Biochemist: The target is a CENP-V/GFA domain-containing protein from Basidiomycota: MPHTGSCLCGSVQIKIASSHKSQIACHCNDCQITSGSAHSTNILAKQSDVEFKGDSVKNYDSKAASGNTVTRVFCGNCGSALAHKSKAFGDSMAVQTGTLPDFRKIPFEAELFTKDRWTGLQAINDAAQKETM

The starting binder is an antibody Fv: VH: QVQLVQSGAEVKKPGSSVKVSCKASGYTFTDFLISWVRQAPGQGLEYLGIINPYLNATNYNEKFKGRVTITADKSTSTAYMELSSLRSEDTAVYYCARDPPEYQPGYDPYDVWGQGTMVTVSS VL: DVVMTQSPLSLPVTLGQPASISCRSSQSLLFEGVDNSLYWFQQRPGQSPRRLIYKVSNRDSGVPDRFSGSGSGTDFTLKISRVEAEDVGVYYCMQVFQEPDTFGQGTKLEIK

Predicted starting complex, target first:
């Protein structure tokens, strides 16, 4: 069953053709900065299963610690974070579940980079705890 | 001590396939990626592809797309590279190497290499 | 693909003399004024490659001080201040700036 969503302003429409039953939180510094929050929340979907429709889709490239390129996808009109791609995800991408209403009630399977978790937050029950990835 | 130990040499006929293993030890297998690189006799190094064993995510060099398959078995801490439709020009030493997670200070790509696996394709 | 071009491809050197290996990329590896995507490897005869220099200029653990890396943008250099017998082998530069990872052709260092 597909998942659908949008950026804040609605200019970008999002469709995920694959079905996902869990999501992942990432506490790394880049995810904190790009989400403007304590962490990101993501699903990993094949890039071929992800569609972003709209003229305001923008990419921003940055470098991981390894020197590999990380591509961040966002709405250029409203600034909503949509996804990111990296070598670590292969032919998949991490899609921000904040833009996908189905995920309001979907459990977390793991937390990544828990070494960077803010001291005011507790571990998510039943989620695997990974100090890094 | 971090090690990548590969399976032994193989002699194959054109049109067949080969599967090379790479067993990791001395670290948590799912914390790192595994890349595959080959070296034809007297030639340089050529990247084949990569696997993230935690996410089971792969990416392949376009040149080998459709012929290479990279997999991992978490229970044995082993990555595999399978190359199909073998040709004589696929004769090479095949290496696995360890790549870091995106955010891990002090770890940079290709920090540990397997010993190599000679694959000879001849009729 | 980013093409990595090494020069020279063959480098005979007298023991104790300096050696210099050039690596040029087909596109700039600069990101926000910093190069962090260029690596050097050494492959001694009959052995697997070994990472020598990470992020342009940083020596890996156990790499002697006589090895140094430098460069920026599209032009990078590996230098050996005083070549020793154990330095015989093939040297490769590699970029991770853009997939797929690509290596230079290799520079074979020999003692003449």
């Amino acid at each position: 069953m597909p998942h659908t969503g949008s950026c804040l302003c609605g200019s970008v429409q999002i469709k995920i053709a694959s079905s996902h039953k869990s999501q992942i939180a990432c506490h790394c510094n880049d995810c904190q900065i790009t989400s403007g929050s304590a962490h990101s929340t993501n699903i990993l979907a094949k890039q071929s299963d992800v569609e972003f429709k709209g003229d305001s889709v923008k990419n921003y490239d940055s470098k991981a610690a390894s020197g590999n390129t990380v591509t961040r996808v966002f709405c250029g009109n409203c600034g909503s974070a949509l996804a990111h791609k990296s070598k670590a995800f292969g032919d998949s991408m991490a899609v921000q579940t904040g833009t996908l209403p189905d995920f309001r009630k979907i459990p977390f399977e793991a937390e990544l980079f828990t070494k960077d978790r803010w001291t005011g937050l507790q571990a998510i029950n039943d989620a695997a705890q990974k100090e890094t990835m | 001590q971090v090690q990548l130990v590969q399976s032994g040499a193989e002699v194959k006929k054109p049109g067949s396939s080969v599967k090379v293993s790479c067993k990791a030890s001395g670290y948590t297998f799912t914390d790192f990626l595994i890349s595959w690189v080959r070296q034809a006799p007297g030639q340089g190094l050529e990247y084949l592809g990569i696997i993230n064993p935690y996410l089971n995510a792969t990416n392949y060099n376009e040149k080998f797309k459709g012929r290479v398959t990279i997999t991992a078995d978490k229970s044995t801490s082993t990555a595999y590279m399978e190359l199909s439709s073998l040709r004589s020009e696929d004769t090479a030493v095949y290496y696995c190497a360890r790549d870091p997670p995106e955010y891990q200070p002090g770890y940079d790509p290709y920090d540990v290499w397997g010993q190599g696996t000679m694959v000879t394709v001849s009729s | 693909d980013v093409v990595m071009t090494q020069s020279p491809l063959s480098l005979p050197v007298t023991l104790g003399q300096p050696a210099s290996i050039s690596c040029r990329s087909s596109q700039s590896l600069l990101f926000e004024g910093v190069d962090n995507s260029l690596y050097w490897f050494q492959q001694r005869p009959g052995q697997s490659p070994r990472r020598l220099i990470y992020k342009v200029s940083n020596r890996d653990s156990g790499v002697p001080d006589r090895f140094s890396g430098s460069g920026s943008g599209t032009d990078f250099t590996l230098k050996i201040s005083r070549v020793e017998a154990e330095d015989v082998g093939v040297y490769y530069c590699m970029q991770v700036f853009q997939e797929p990872d690509t290596f230079g052709q290799g520079t074979k260092l020999e003692i003449k």

Where do they meet?

Structural biologist: Numbering each chain sequentially, the light chain lies along target Tyr60 to Thr69, a stretch of strands and connecting loop. The heavy chain reaches that loop too, along with the target's helical Lys87 to Phe89 and its C-terminal end. All structures and binding outcomes here are predictions, with no measurements behind them. Each variant is compared with the parent, the best design so far.

Biochemist: Would light-chain p.Glu99Asp be worth keeping?

Structural biologist: Not especially; predicted binding barely changes, so the parent stays. This CDR-L3 glutamate rests against target Lys87, while the shorter aspartate hardly reaches it. That contact apparently contributes little.

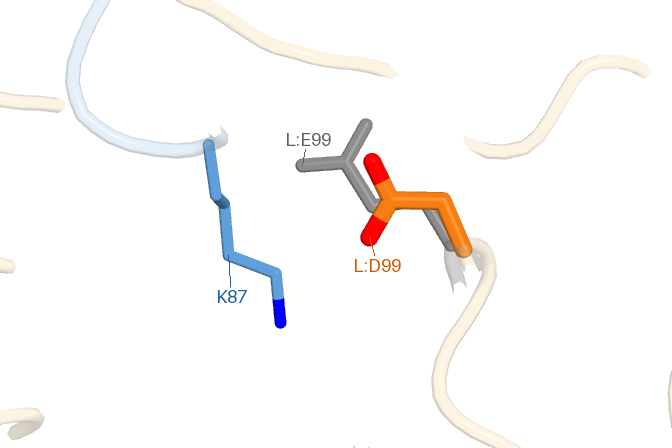
Light-chain p.Glu99Asp beside target Lys87, with the old side chain gray, the new one orange and target residues blue. In every panel, a dashed line is a polar contact in that particular model; the text follows the consensus of the predictions, so the two can differ.

Biochemist: Summarise the binding consequence of light-chain p.Glu32Met.

Structural biologist: Greatly reduced binding is predicted. In CDR-L1, Glu32 hydrogen-bonds to target Tyr60. Methionine is a poor hydrogen-bond partner, which may explain the loss, but the variant cannot be placed reliably on the target.

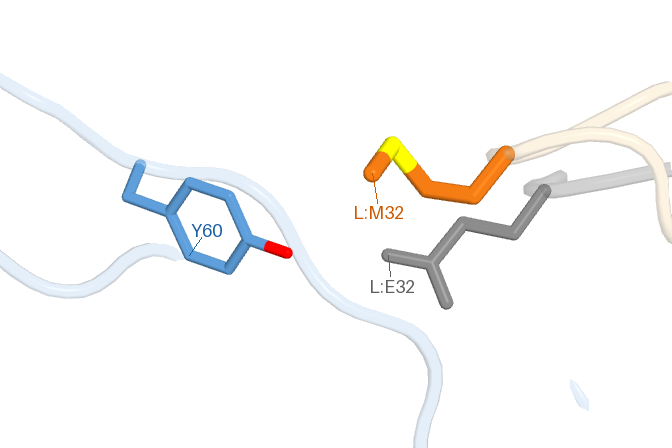
Light-chain p.Glu32Met beside target Tyr60.

Biochemist: How would you classify heavy-chain p.Asn52Leu/p.Glu102Thr?

Structural biologist: Affinity-reducing, by prediction. The parent's Asn52, in CDR-H2, hydrogen-bonds to the backbone of target Ala88. Its Glu102, in CDR-H3, lies against target Ala64 and Ala88 and bonds to Ser86 and the Ala65 backbone. The variant's binding geometry is uncertain, and neither substitution can be blamed alone.

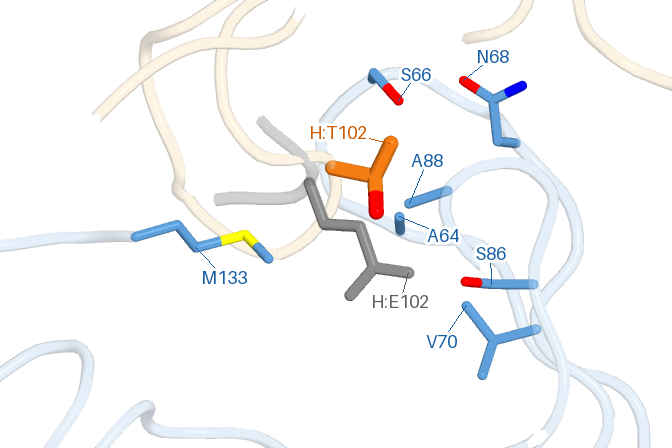
Heavy-chain p.Glu102Thr among target Ala64, Ser86 and Ala88.

Biochemist: Can you tell me whether heavy-chain p.Tyr103Asn damages the interface?

Structural biologist: No, it is predicted to benefit binding, and this variant becomes the parent. The CDR-H3 tyrosine leans on target Phe113, whereas asparagine only brushes Cys28, Asp30, Ala64, Ala65 and Phe113. A small polar residue may fit more easily, though such faint contacts don't explain the gain.

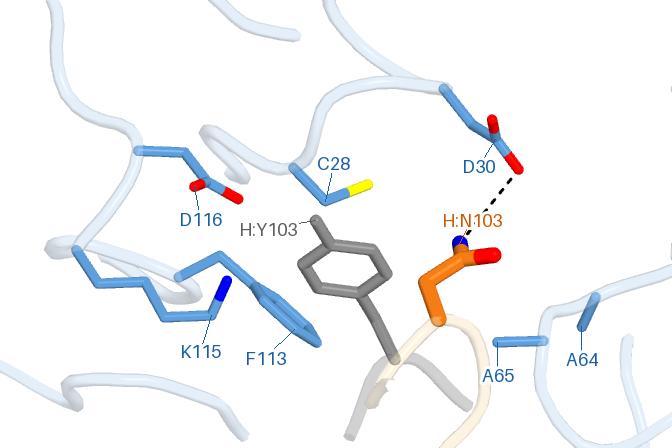
Heavy-chain p.Tyr103Asn near target Cys28, Asp30, Ala65 and Phe113.

Biochemist: Imagine the parent with only heavy-chain p.Asn52His/p.Leu55Val added. How would affinity compare?

Structural biologist: Predicted affinity is comparable, so neither is kept. Histidine trades the backbone hydrogen bond to target Ala88 for packing against Ala88, Phe89 and Met133. The shorter valine, also in CDR-H2, keeps target Leu44 but loses Phe89. Heavy-chain Tyr54 and Glu102 also lose some packing. Gains and losses may cancel.

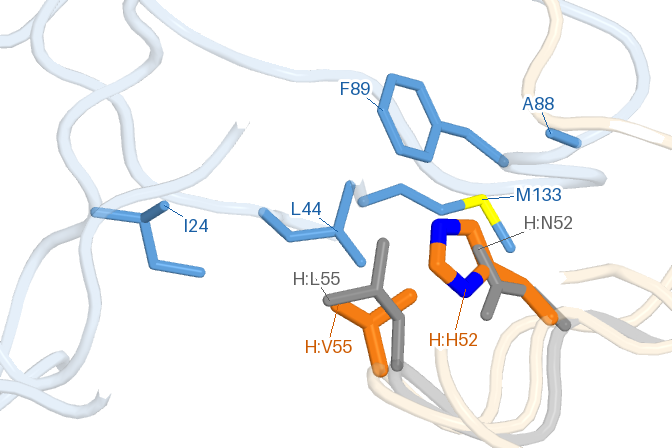
Heavy-chain p.Asn52His/p.Leu55Val with target Leu44, Ala88, Phe89 and Met133.

Biochemist: Would you expect heavy-chain p.Asn52Leu/light-chain p.Ser37Tyr to help engagement?

Structural biologist: No, it is expected to hinder it. The binder's Asn52 and Ser37 hydrogen-bond to the target backbone at Ala88 and Gly67, respectively. Both bonds disappear: leucine only grazes the target, while tyrosine lies against Ser66 and Gly67. Heavy-chain Thr58 also loses its backbone bond to target Asp91. The new packing seems insufficient compensation.

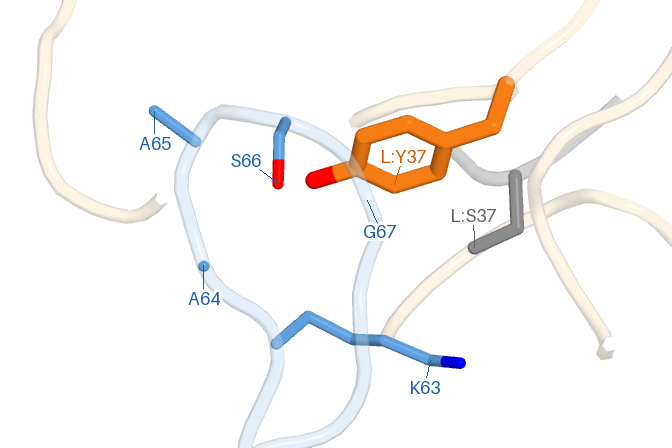
Light-chain p.Ser37Tyr beside target Ser66 and Gly67.

Biochemist: If heavy-chain p.Asp31Ser/p.Pro109Ala were adopted, would it be worth keeping?

Structural biologist: Not especially; computed binding hardly moves. In CDR-H1, serine replaces a salt bridge to target Lys130 with a hydrogen bond to the Met133 backbone. In CDR-H3, alanine gives up proline's contact with target Ser66. Heavy-chain Thr30 and Glu102 lose hydrogen bonds too, so the contacts leave this tolerance largely unexplained.

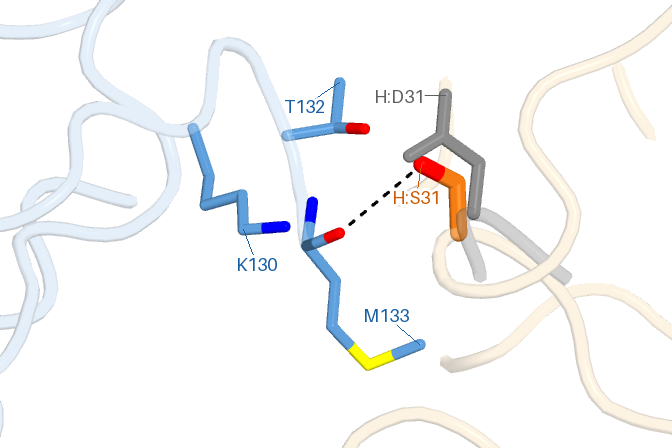
Heavy-chain p.Asp31Ser near target Lys130, Thr132 and Met133.

Biochemist: Sum up what heavy-chain p.Asn52Asp/p.Asn59Leu does to binding.

Structural biologist: Predicted binding falls sharply, with no dependable arrangement of the complex. In the parent, these CDR-H2 asparagines bond to the target's Ala88 backbone and rest on Gly90, respectively. Aspartate adds charge and lacks asparagine's hydrogen-bond donor, while leucine removes a polar group. Either could be responsible.

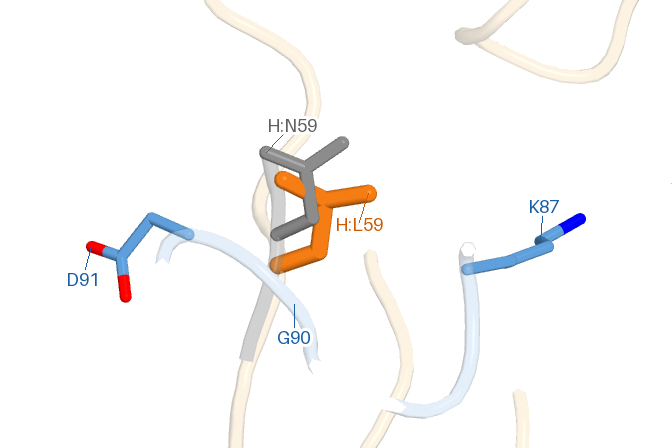
Heavy-chain p.Asn59Leu near target Lys87, Gly90 and Asp91.

Biochemist: Is heavy-chain p.Asp31Leu/light-chain p.Lys55Val affinity-enhancing, affinity-reducing or neutral?

Structural biologist: Strongly affinity-reducing, as modelled. Leucine contacts target Met133, but target Lys130 loses both its salt bridge and its bond to heavy-chain Thr30. In CDR-L2, valine cannot reproduce lysine's hydrogen bond to the target's Ala65 backbone. The earlier serine variant tolerates those Lys130 losses, so they alone are unlikely to explain this.

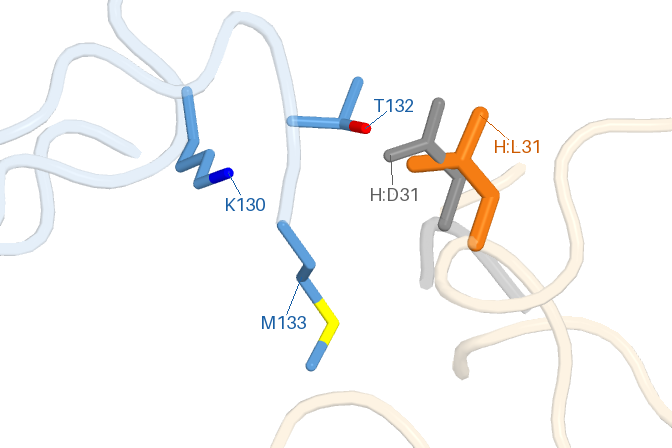
Heavy-chain p.Asp31Leu near target Lys130, Thr132 and Met133.

Biochemist: Does light-chain p.Ser37Arg damage the interface?

Structural biologist: Yes, binding is predicted to suffer badly. This small CDR-L1 serine bonds to the backbone of target Gly67. Arginine might crowd the site or be repelled by nearby target Lys63, although the variant's placement is too uncertain to tell.

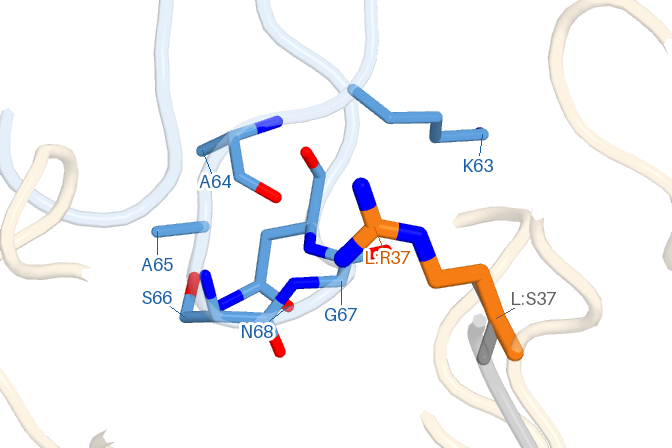
Light-chain p.Ser37Arg laid onto the parent's pose, with target Lys63 through Asn68.

Biochemist: Suppose a variant differs from the parent only by heavy-chain p.Ala57Leu/light-chain p.Phe31His. How does affinity compare?

Structural biologist: Predicted affinity is higher, and both substitutions enter the parent. Leucine extends CDR-H2 packing from target Phe89 to Ser92. In CDR-L1, histidine preserves the ring's contacts with target Asp61, Ser62 and Lys63 and adds a hydrogen bond to the Asp61 backbone. Light-chain Glu32 also settles against target Tyr60. Both substitutions plausibly help, but their contributions cannot be separated.

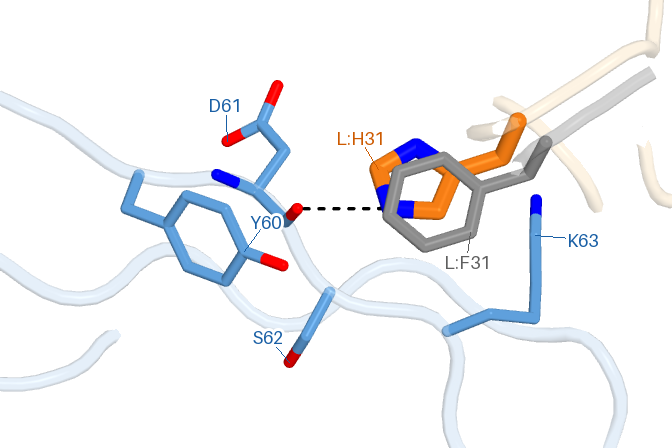
Light-chain p.Phe31His beside target Tyr60, Asp61, Ser62 and Lys63.

Biochemist: Should light-chain p.Tyr39Ala/p.Glu99Arg help the binder engage?

Structural biologist: No, it is predicted to hinder engagement severely, and no trustworthy pose emerges. Alanine removes the tyrosine that hydrogen-bonds to the target's Ser66 backbone. Arginine puts positive charge where glutamate meets target Lys87. Lost bonding, repulsion or both may be at work.

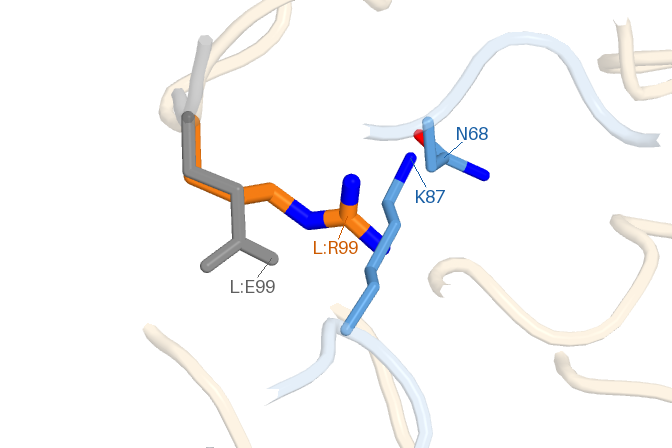
Light-chain p.Glu99Arg laid onto the parent's pose, with target Asn68 and Lys87.

Biochemist: Would heavy-chain p.Phe32Tyr/p.Glu102Asp be worth adopting?

Structural biologist: No, predicted binding declines. The CDR-H1 phenylalanine skims target Met133, and tyrosine makes no consistent contact. The parent's Glu102 touches target Ala64, Val70 and Ser86 through Ala88, with several hydrogen bonds to the target backbone. Here the shorter aspartate retains only Ala64. Heavy-chain Thr58 also loses its bond to target Asp91.

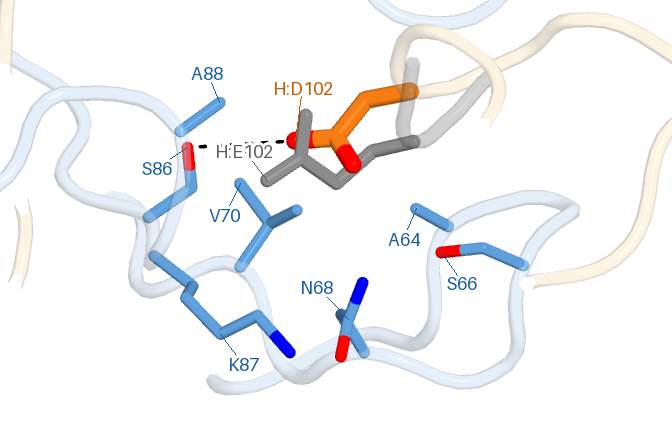
Heavy-chain p.Glu102Asp among target Ala64, Val70, Lys87 and Ala88.

Biochemist: Summarise the consequence of heavy-chain p.Tyr54Phe/p.Glu102Asp.

Structural biologist: Essentially unaltered binding is predicted, and the parent stays. In CDR-H2, phenylalanine keeps tyrosine's contacts with target Ala110 and Lys130 and adds Leu112. This time aspartate retains target Ala64, Val70 and the backbone bonds to Ala65 and Ser66, and it hydrogen-bonds to Ser66, Asn68 and Ser86. Its fit seems to depend on the accompanying substitution.

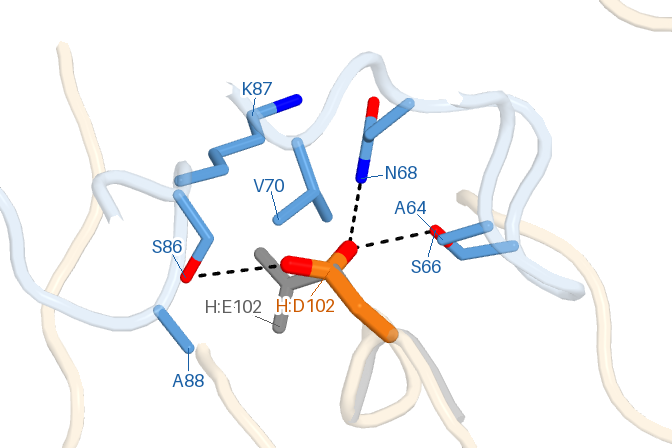
Heavy-chain p.Glu102Asp among target Ser66, Asn68, Val70 and Ser86.

Biochemist: Classify heavy-chain p.Thr30Arg/light-chain p.Glu32Arg.

Structural biologist: Strongly affinity-reducing, in the prediction. The threonine hydrogen-bonds to target Lys130, and the glutamate to target Tyr60. Two long, positive side chains could disrupt both contacts, and one would face a lysine. With no reliable pose, that remains an inference.

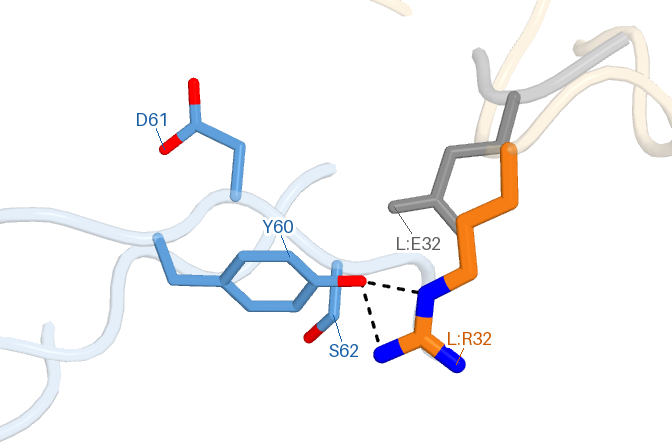
Light-chain p.Glu32Arg near target Tyr60, Asp61 and Ser62.

Biochemist: Can you say whether heavy-chain p.Asp99Glu/light-chain p.Val96Thr harms the interface?

Structural biologist: No, binding is expected to hold, though neither is carried forward. In CDR-H3, glutamate preserves the salt bridge to target Lys87. In CDR-L3, threonine exchanges valine's packing against target Gly67 and Asn68 for a hydrogen bond to Asn68. Conserving charge in one case and size in the other probably limits the effect.

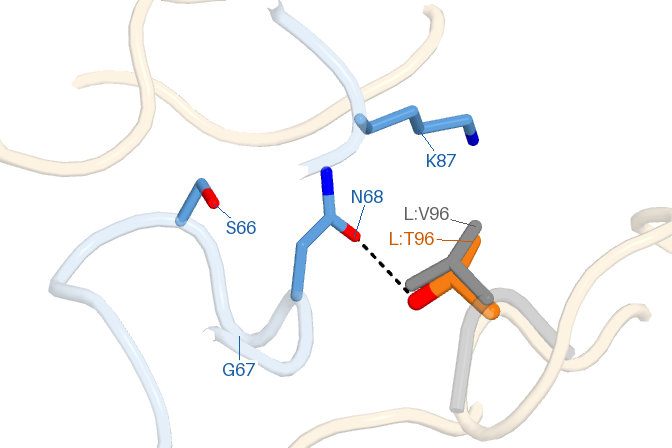
Light-chain p.Val96Thr beside target Gly67 and Asn68.

Biochemist: Imagine adding only heavy-chain p.Glu102Pro/p.Asp108Tyr to the parent. How would affinity compare?

Structural biologist: Predicted affinity is much higher, and this becomes the parent. Proline replaces glutamate's broad network with packing against target Asn68. Tyrosine, like the aspartate before it, only grazes target Ala65 and Ser66. Heavy-chain Leu33 and Leu57 and light-chain Ser37 gain packing against target Lys87, Leu44 and Gly67, respectively, while a few contacts go, including light-chain Lys55's bond to target Ala65. These shifts don't account for so large a gain. Proline may stiffen CDR-H3, or shedding two negative charges may ease its burial, but neither substitution is isolated.

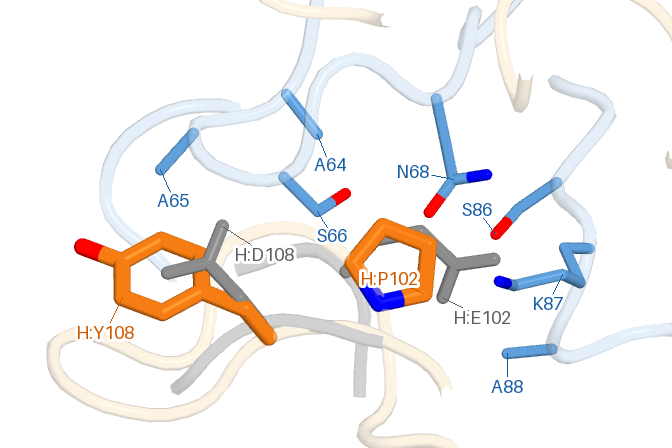
Heavy-chain p.Glu102Pro/p.Asp108Tyr with target Ala65, Ser66 and Asn68.

Biochemist: Which design ranks highest overall?

Structural biologist: The one combining heavy-chain p.Ala57Leu/p.Glu102Pro/p.Tyr103Asn/p.Asp108Tyr with light-chain p.Phe31His. Its predicted binding is far better than the starting design's, and its interface is modelled with confidence.

Its sequence is: VH: QVQLVQSGAEVKKPGSSVKVSCKASGYTFTDFLISWVRQAPGQGLEYLGIINPYLNLTNYNEKFKGRVTITADKSTSTAYMELSSLRSEDTAVYYCARDPPPNQPGYYPYDVWGQGTMVTVSS VL: DVVMTQSPLSLPVTLGQPASISCRSSQSLLHEGVDNSLYWFQQRPGQSPRRLIYKVSNRDSGVPDRFSGSGSGTDFTLKISRVEAEDVGVYYCMQVFQEPDTFGQGTKLEIK

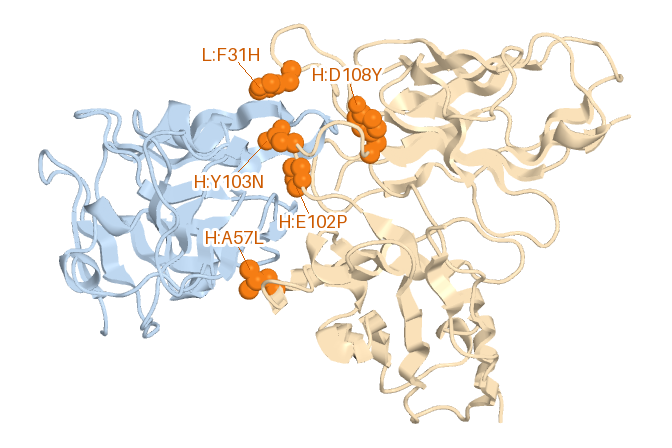
The whole final complex, with the target pale blue, the binder pale orange and side chains that differ from the start as orange spheres.

Biochemist: What does this target want from a binder?

Structural biologist: The predictions favor hydrogen-bond partners along the target's Tyr60 to Thr69 stretch. Light-chain Glu32 meets Tyr60, while light-chain His31, Ser37 and Tyr39 bond to the target backbone. The clearest cases are glutamate at 32 and the small serine at 37, where single substitutions are very costly.

Around target Lys87 to Phe89, they favor an acid at heavy-chain 99 and aliphatic packing from heavy-chain Leu33, Ile50, Leu55 and Leu57. Heavy-chain 52 seems to suit a hydrogen-bond donor such as asparagine, although histidine is tolerated in one pairing without making that bond. Heavy-chain Thr30 and Asp31 hold target Lys130, with some latitude.

In CDR-H3, they favor asparagine over tyrosine at heavy-chain 103, where it ends up bonding to target Asp30 and the Ala65 backbone, and heavy-chain Pro102 with Tyr108 as a pair.

They disfavor methionine at light-chain 32 and arginine at light-chain 37. On paired evidence only, they also argue against leucine or aspartate at heavy-chain 52, small nonpolar residues at light-chain 39 or 55, and other arginines near the target's lysines.